The target is a DUF4440 domain-containing protein.

Target sequence: MKKTILCLLFAGLAAAGFAQSKAEQQVADAVSAWRKAMIDADKTALDGLLAAELSYGHSSGKIEDKAMLLTSISTGQSDFITMDLTEQTIKMAGKTAIVRHKLAGDIQDGGKPGNVKLLVLQIWQKQGAGWKLLARQAVRQP

Starting binder: QQQGLSPKERRKQQFEEKNKKLREKMEQFEQRQPQMSEGEEQAMNEFLKQYGYKDYEDYLKAVENF

This is the structural model for those sequences.
């Protein structure tokens, strides 16, 4: 009887760990899809990844909502040529995920080439069956 | 089918090469910035003019919108 109770408690801990790992993987996949959509300027893919409530902060302090970001990307005003995400961490808090990563990339701003190195915070929220980007803030890495 | 790069693919490759040159050189300059001499700063600004930027401050304004 004591071993059976211990096994149930152990199975409960394992199930909780499995659910956390799966959710973290889903968020990681969403971040990867966001990266690809930004590089490809894929408005349809981005629309599916962005929350209606999006608050998207640039290192300049400029804030865009969902409609503004979709316009900026689809018109080519802001263009990521490459984007490498490193040192990514994901902390789960219920239906919310706190993502941090370093972002390095080649860009074009109005057709002029440039390079960025950013420290990025992203907040993802589970909405229905998928994860949506709720907020993002970047600062330049020195 | 595999005759080489289409005009669109050639323009993409040219953009990638241009970005690579800019990235590599700016990394060198930015590593020097705490100790950058007036001559080094002038060299950086002249380099950036080749890419359509007035100076480093102008370059920073562009990249900060990401």
């Amino acid at each position: 009887m004591k071993k059976t109770i211990l096994c149930l408690l152990f199975a409960g801990l394992a199930a909780a760990g499995f659910a956390q790992s799966k959710a973290e993987q889903q968020v990681a996949d969403a971040v990867s899809a966001w990266r690809k959509a930004m590089i490809d300027a894929d408005k349809t893919a981005l629309d599916g990844l962005l929350a209606a409530e999006l608050s998207y902060g640039h290192s300049s302090g400029k804030i865009e909502d969902k409609a503004m970001l979709l316009t900026s990307i689809s018109t080519g005003q802001s263009d990521f040529i490459t984007m490498d995400l490193t040192e990514q961490t994901i902390k789960m808090a219920g239906k919310t995920a706190i993502v941090r990563h370093k972002l390095a990339g080649d860009i074009q701003d109005g057709g002029k080439p440039g390079n960025v190195k950013l420290l990025v915070l992203q907040i993802w929220q589970k909405q229905g069956a998928g994860w949506k980007l709720l907020a993002r803030q970047a600062v330049r890495q020195p | 089918q595999q005759q080489g790069l289409s005009p669109k693919e050639r323009r993409k490759q040219q953009f990638e090469e241009k970005n690579k040159k800019l990235r590599e050189k700016m990394e060198q300059f930015e590593q020097r910035q705490p100790q950058m001499s007036e001559g080094e700063e002038q060299a950086m600004n002249e380099f950036l003019k080749q890419y359509g930027y007035k100076d480093y401050e102008d370059y920073l304004k562009a990249v900060e919108n990401f």

All structures and outcomes here come from computer predictions rather than measurements, so real binding may differ.

## Design 1: Tyr53 to Gln, Tyr59 to Ile

The binder's Tyr53 hydrogen-bonded to the backbone of target Lys112 and Pro113, while its Tyr59 lay against target Gly114 and bonded to the backbone of Asn115. With both replaced, predicted binding was far weaker. No reliable pose emerged, suggesting that at least one tyrosine was an anchor. Both tyrosines stayed.

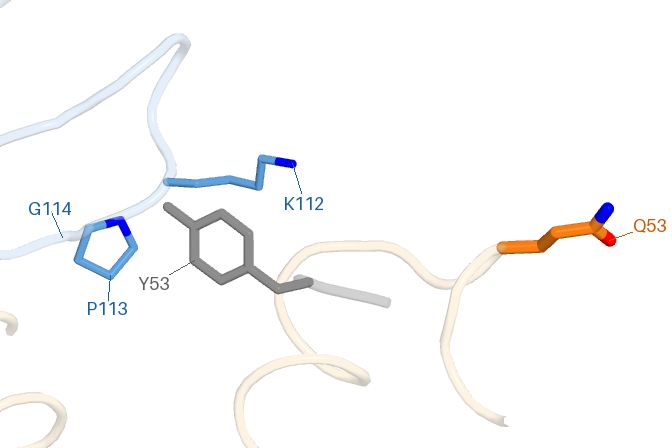
Tyr53 to Gln, overlaid on the earlier pose near target Lys112, Pro113 and Gly114, with the old side chain gray, the new one orange and target residues blue. Only one of the repeated predictions is pictured each time, with dashes for its possible hydrogen bonds; the text counts only contacts that most of the models share.

## Design 2: Leu60 to Met

Leu60, in the binder's third helix, only grazed target Arg140. Methionine left predicted binding about the same and was not kept. It rested against that arginine, but small losses elsewhere may have offset the gain.

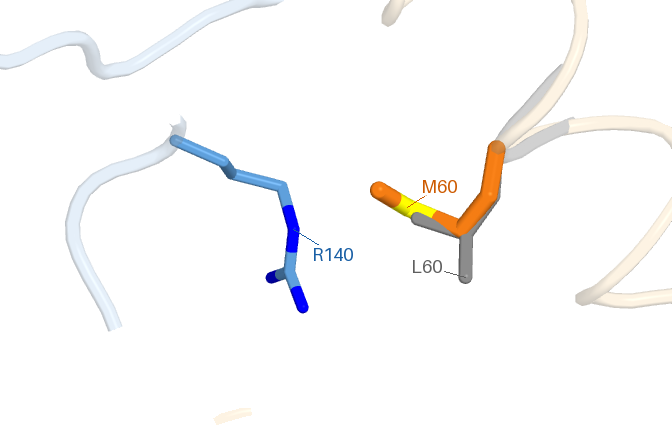
Leu60 to Met beside target Arg140.

## Design 3: Leu60 to Tyr, Glu64 to Lys

Both binder residues lay near target Arg140, and Glu64 also made backbone hydrogen bonds with target Ser59 and Ser60. This pair was expected to hurt and was dropped. Tyr60 reached the arginine, while Lys64 kept the backbone bonds but lost the arginine contact, plausibly because like charges repel.

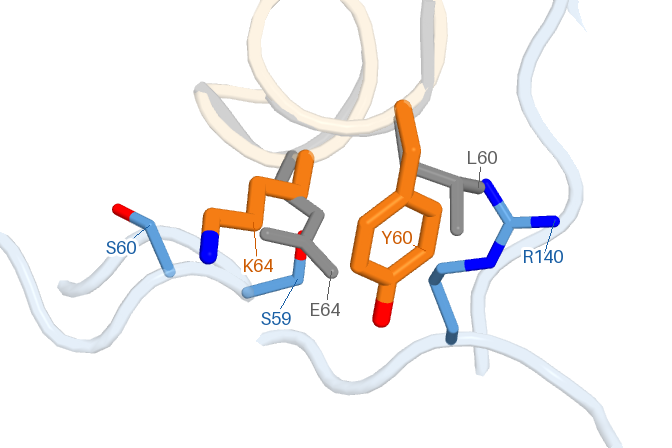
Leu60 to Tyr and Glu64 to Lys with target Ser59, Ser60 and Arg140.

## Design 4: Phe66 to Leu

The binder's last residue, Phe66, nestled among target Ser78, Asp79, Phe80, Ile107 and Val116. The leucine version was predicted to bind about as well and was not adopted. It touched all of these except Asp79 and added a backbone bond to target His58, so a smaller hydrophobic group seemed adequate here.

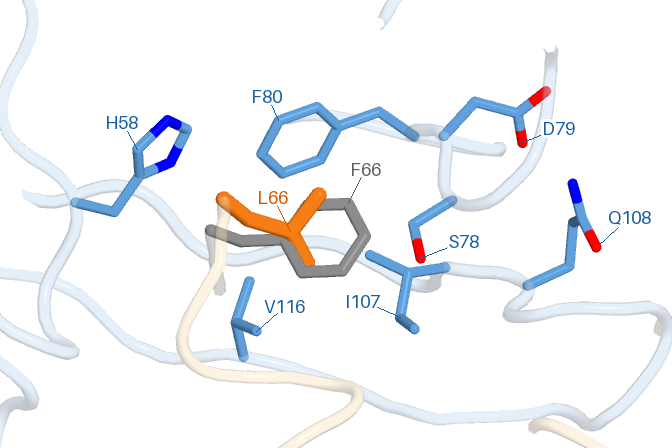
Phe66 to Leu among target His58, Ser78, Phe80, Ile107 and Val116.

## Design 5: Leu22 to Tyr

Leu22, in the binder's first helix, leaned on target Pro113. Tyrosine made little difference to predicted binding, and the starting sequence remained the best design so far. The ring also reached target Gly114, but binder Val63 lost that same contact, perhaps an even trade.

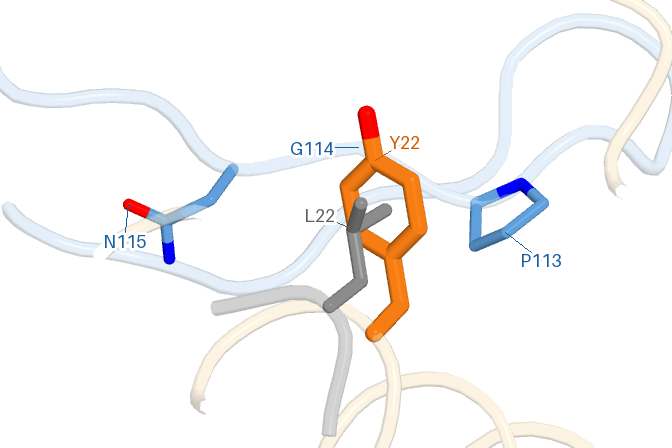
Leu22 to Tyr by target Pro113, Gly114 and Asn115.

## Design 6: Asn19 to Tyr

Asn19, a turn earlier in that helix, touched target Asp106 and Pro113 and hydrogen-bonded to the backbone of Ile107. The modelled interface improved, making this the best design so far.

Tyr19 itself kept only the proline contact. However, binder Lys8, Lys12 and Phe15 now met target Asp40, Thr82 and Asp106, respectively, so the benefit may have come from how the whole helix settled.

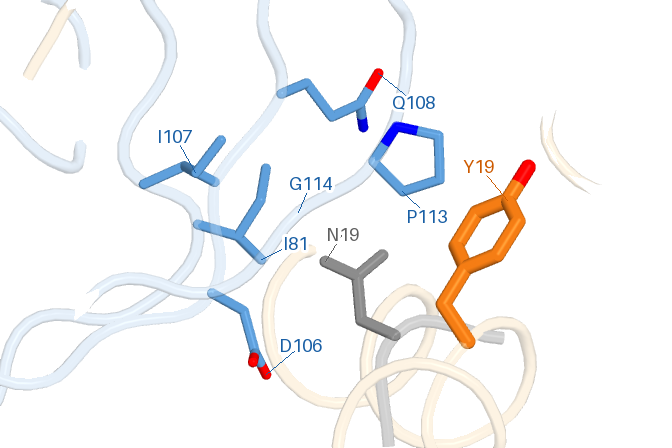
Asn19 to Tyr near target Asp106, Ile107 and Pro113.

## Design 7: Val63 to Gln, Glu64 to Gln

In the third helix, Val63 touched target Val116 and Arg140, and Glu64 met target Ser59, Ser60 and Arg140. The design was predicted to bind worse and was set aside. Gln63 touched more residues, but neither glutamine reached the arginine, and binder Arg23 lost its salt bridge to target Asp106. A polar amide may be a poor partner for target Ile107 and Val116.

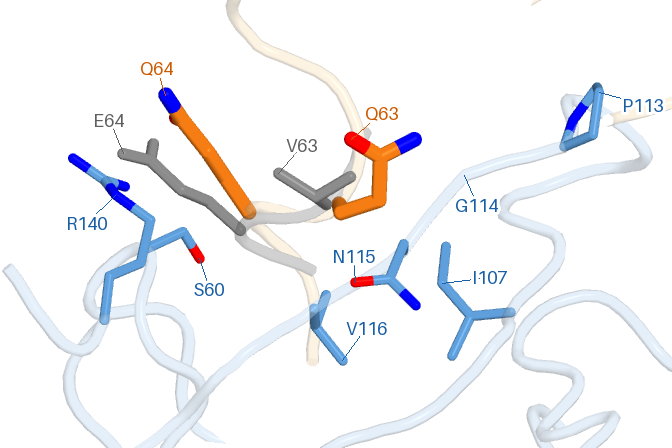
Val63 to Gln and Glu64 to Gln near target Ser60, Ile107, Val116 and Arg140.

## Design 8: Lys8 to Arg, Glu16 to Lys

On the first helix, Lys8 rested on target Ile39 and Asp40, while Glu16 merely brushed target Thr82 and Asp106. Predicted binding was essentially unchanged, and neither replacement was kept. Neither new residue held a steady contact, though binder Tyr19 gained some, possibly compensating.

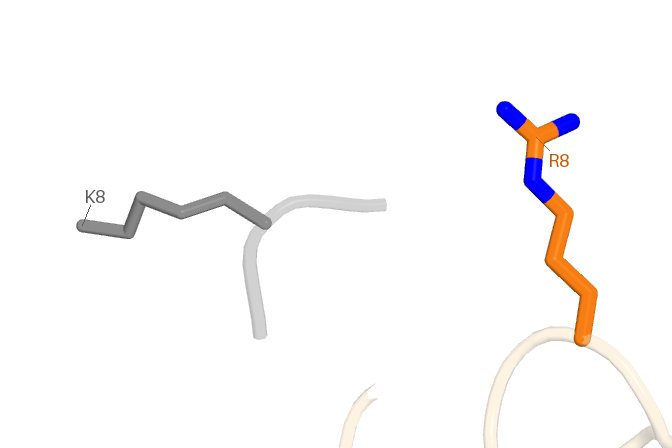
Lys8 to Arg, with the old binder overlaid on the new pose and no target residue close enough to draw.

## Design 9: Leu22 to Asn, Ala62 to His

Binder Leu22 sat against target Pro113, and Ala62, in the third helix, against target Asp109. The modelled interface deteriorated, so both replacements were discarded. His62 still touched the aspartate, but Asn22 had no stable partner. Losing hydrophobic cover on the proline is a likely cause, although the two were not tested separately.

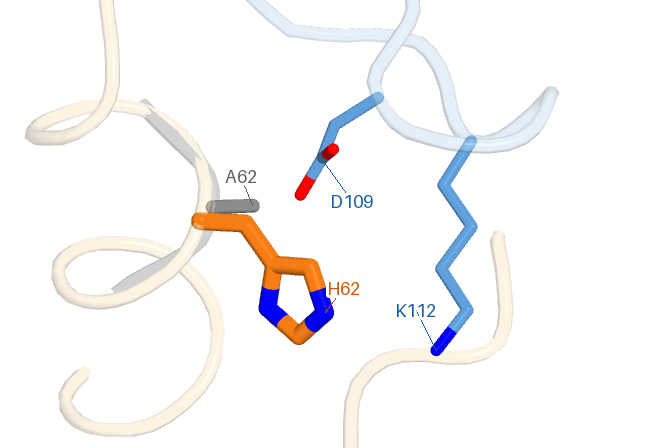
Ala62 to His beside target Asp109 and Lys112.

## Design 10: Tyr59 to Glu, Glu64 to Phe

Binder Tyr59 engaged target Gly114 and Asn115, while binder Glu64 lay along target Ser59, Ser60 and Arg140. This design was predicted to bind far worse and went no further. It could not be placed on the target with confidence. As in Design 1, losing Tyr59 is a suspect, but again it was not the only change.

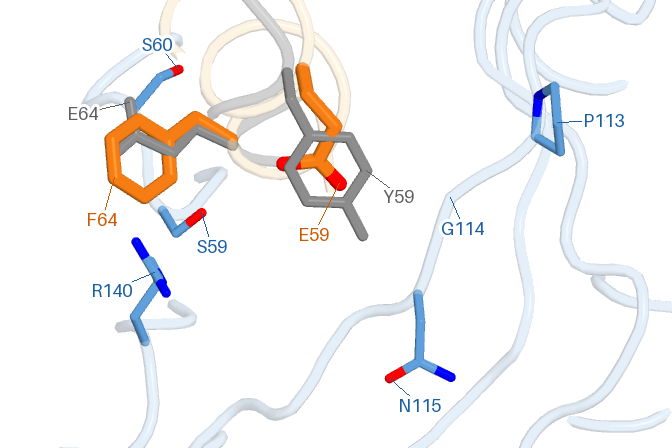
Tyr59 to Glu and Glu64 to Phe with target Ser59, Ser60, Gly114, Asn115 and Arg140.

## Design 11: Arg11 to Met, Val63 to Phe

Arg11, in the first helix, formed a salt bridge with target Asp79 and also contacted Ile39 and Ile81. Binder Val63 touched target Val116 and Arg140. Predicted binding was weaker, and the pair was dropped. Phe63 kept the valine's partners, but Met11 found none and neighboring contacts fell away, suggesting that the first helix had loosened.

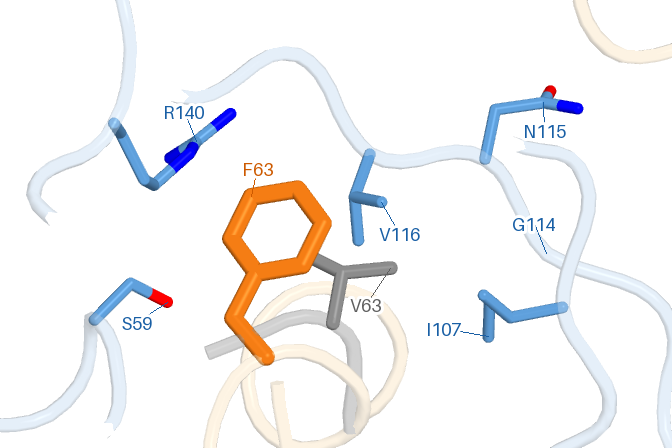
Val63 to Phe near target Ser59, Val116 and Arg140.

## Design 12: Leu22 to Gln, Glu30 to Asn

Along the first helix, Leu22 covered target Pro113 and Glu30 paired with target Arg140. These replacements were expected to hurt and were not retained. Asn30 made new hydrogen bonds, including to target Asn115, but Gln22 left the proline and binder Glu27 lost its salt bridge to target Lys117. The new bonds apparently could not repay the lost packing and charge pairs.

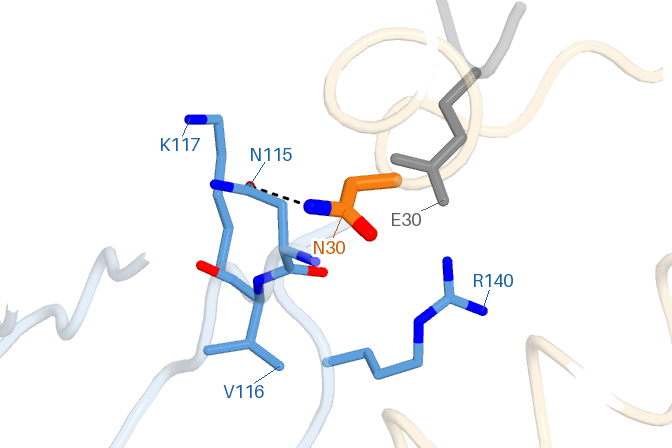
Glu30 to Asn near target Asn115, Val116, Lys117 and Arg140, with the old binder overlaid on the new pose.

## Design 13: Val63 to Phe, Phe66 to Leu

Binder Val63 and Phe66 both touched target Val116, with Phe66 also against target Phe80 and Ile107. The modelled interface deteriorated sharply, and neither replacement survived. Phe63 moved to target Pro113 and Gly114, and Leu66 lost its hold. Since leucine alone was tolerated in the starting binder, the bulky ring nearby may have displaced it.

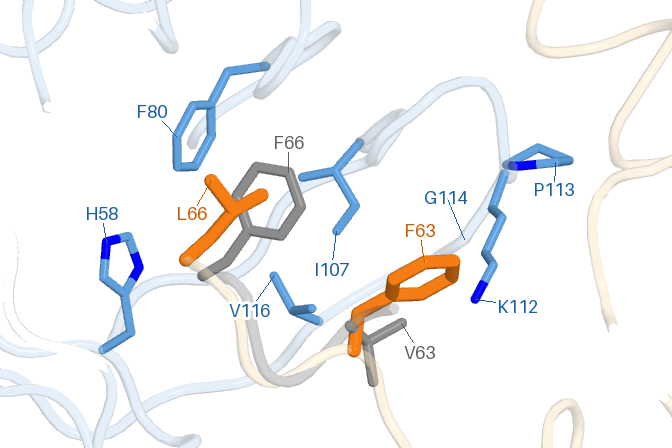
Val63 to Phe and Phe66 to Leu with target Phe80, Ile107, Pro113, Gly114 and Val116.

## Design 14: Tyr51 to Trp, Phe66 to Leu

Tyr51, in the binder's second helix, pressed on target Pro113, while Phe66 occupied its hydrophobic patch. Predicted binding was much weaker, and the pair was abandoned. There was no trustworthy pose to inspect. Tryptophan may have been too large, or leucine less acceptable with binder Tyr19 present.

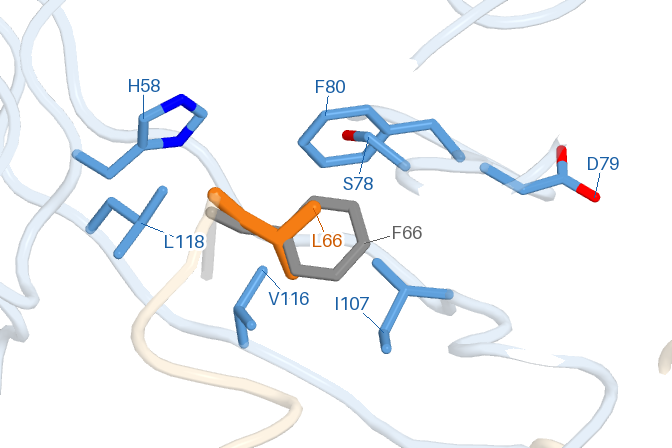
Phe66 to Leu with target Phe80, Ile107, Val116 and Leu118.

## Design 15: Glu27 to Lys, Glu64 to Tyr

Binder Glu27 formed a salt bridge with target Lys117, and binder Glu64 bonded to target Ser59 and Ser60. The design was predicted to bind worse, so both glutamates stayed. The pose shifted, leaving neither new residue with a lasting contact. Repulsion between the lysines may have contributed.

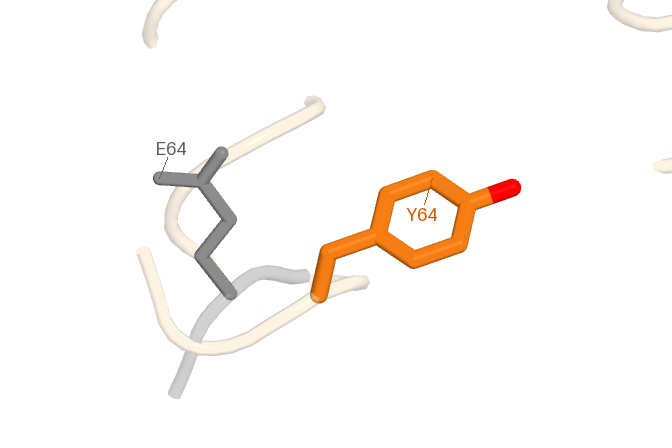
Glu64 to Tyr, with the old binder overlaid on the new pose and no target residue near enough to show.

## Design 16: Phe15 to Arg, Tyr51 to Phe

Phe15, in the first helix, touched target Ile81, Asp106, Gln108 and Pro113, sharing the proline with binder Tyr51. Together the replacements were expected to help, and this became the best design so far.

Phe51 stayed on the proline, suggesting that the hydroxyl was dispensable. Arg15 had no steady partner, while binder Tyr19 gained contacts with target Ile81, Asp106 and Ile107. With other contacts lost, the improvement has no clear explanation.

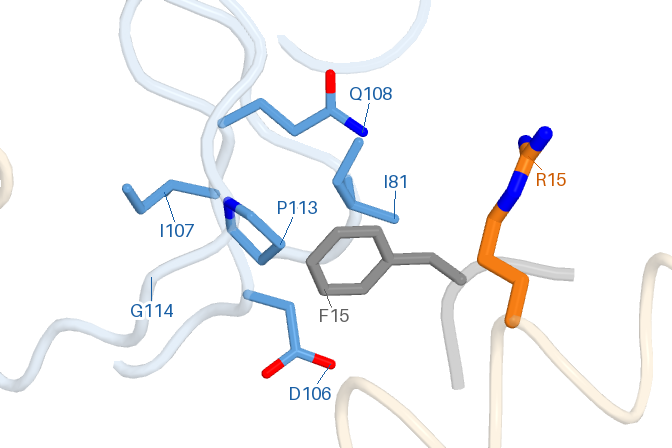
Phe15 to Arg with target Ile81, Asp106, Gln108 and Pro113.

## Design 17: Asp58 to Gln, Phe66 to Met

Asp58, in the third helix, made a salt bridge with target Lys112, and binder Phe66 spanned the patch around target Phe80 and Ile107. Predicted binding was weaker, and neither replacement was carried forward. Gln58 hardly reached the lysine. Met66 kept the hydrophobic partners but lost target Asp79, Gln108 and Asp109. Either loss could account for the result.

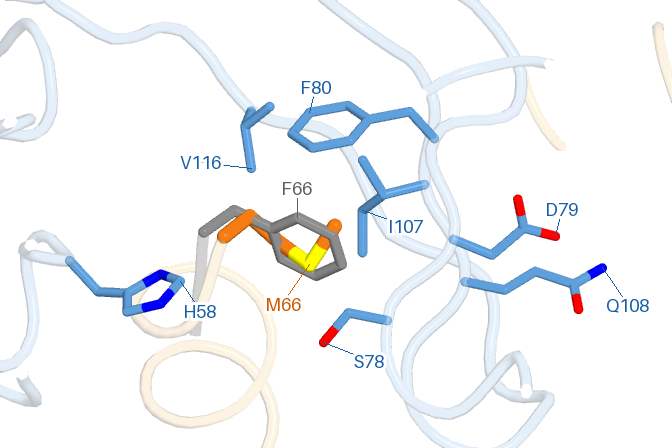
Phe66 to Met among target Asp79, Phe80, Ile107, Gln108 and Val116.

## Design 18: Tyr19 to Ala, Leu22 to Phe

Binder Tyr19 touched target Ile81, Asp106 and Pro113 and hydrogen-bonded to Ile107 and Gln108. Binder Leu22 lay over target Pro113 and Gly114. Predicted binding was stronger, and both replacements were kept.

Ala19 touched only target Asp106, Phe22 retained the leucine's partners, and binder Arg15 gained a salt bridge to target Asp79. Shrinking one side chain while enlarging its neighbor may have seated the helix better, though neither can be credited alone.

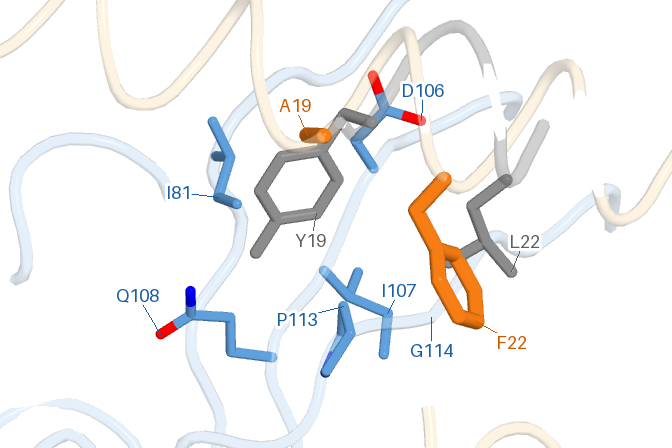
Tyr19 to Ala and Leu22 to Phe near target Ile81, Asp106, Pro113 and Gly114.

## The final design

Design 18 was the best overall and was predicted to bind far better than the start. It carried Phe15 to Arg, Asn19 to Ala (by way of Tyr), Leu22 to Phe and Tyr51 to Phe.

Final binder: QQQGLSPKERRKQQREEKAKKFREKMEQFEQRQPQMSEGEEQAMNEFLKQFGYKDYEDYLKAVENF

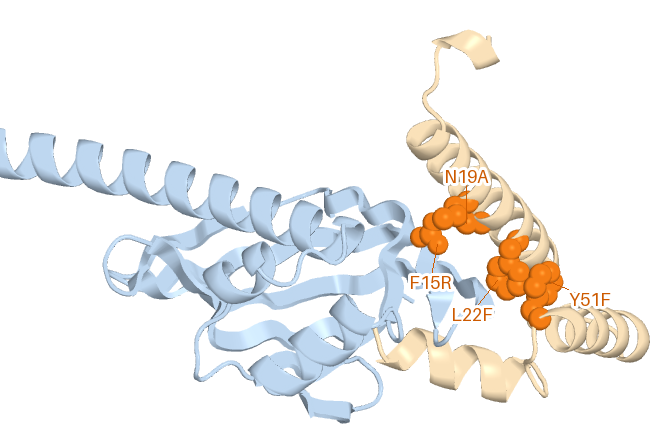
The final complex, with the target pale blue, the binder pale orange and side chains that differ from the start as orange spheres.

## What the target wants from a binder

The predictions favor aromatic residues around the target strand from Lys112 to Asn115. Binder Phe22 and Phe51 covered its proline, while binder Tyr53 and Tyr59 hydrogen-bonded to its backbone. Binder position 19 seemed to depend on its neighbors: tyrosine helped on its own, but alanine later did better alongside Phe22.

At the binder's far end, they favor a compact Val63 against target Val116 and a hydrophobic residue at 66, most dependably phenylalanine, against target Phe80 and Ile107. Between these, binder Glu64 held target Ser59 and Ser60 through its backbone and lay beside Arg140. Complementary charges lined the first helix, where Arg15, Arg23 and Glu27 paired with target Asp79, Asp106 and Lys117, respectively.

The warnings all come from paired replacements, so individual blame is uncertain. In the binder, the predictions disfavor polar amides at 22, larger residues at 63, tryptophan at 51, and giving up Glu27, Tyr53, Tyr59 or Glu64.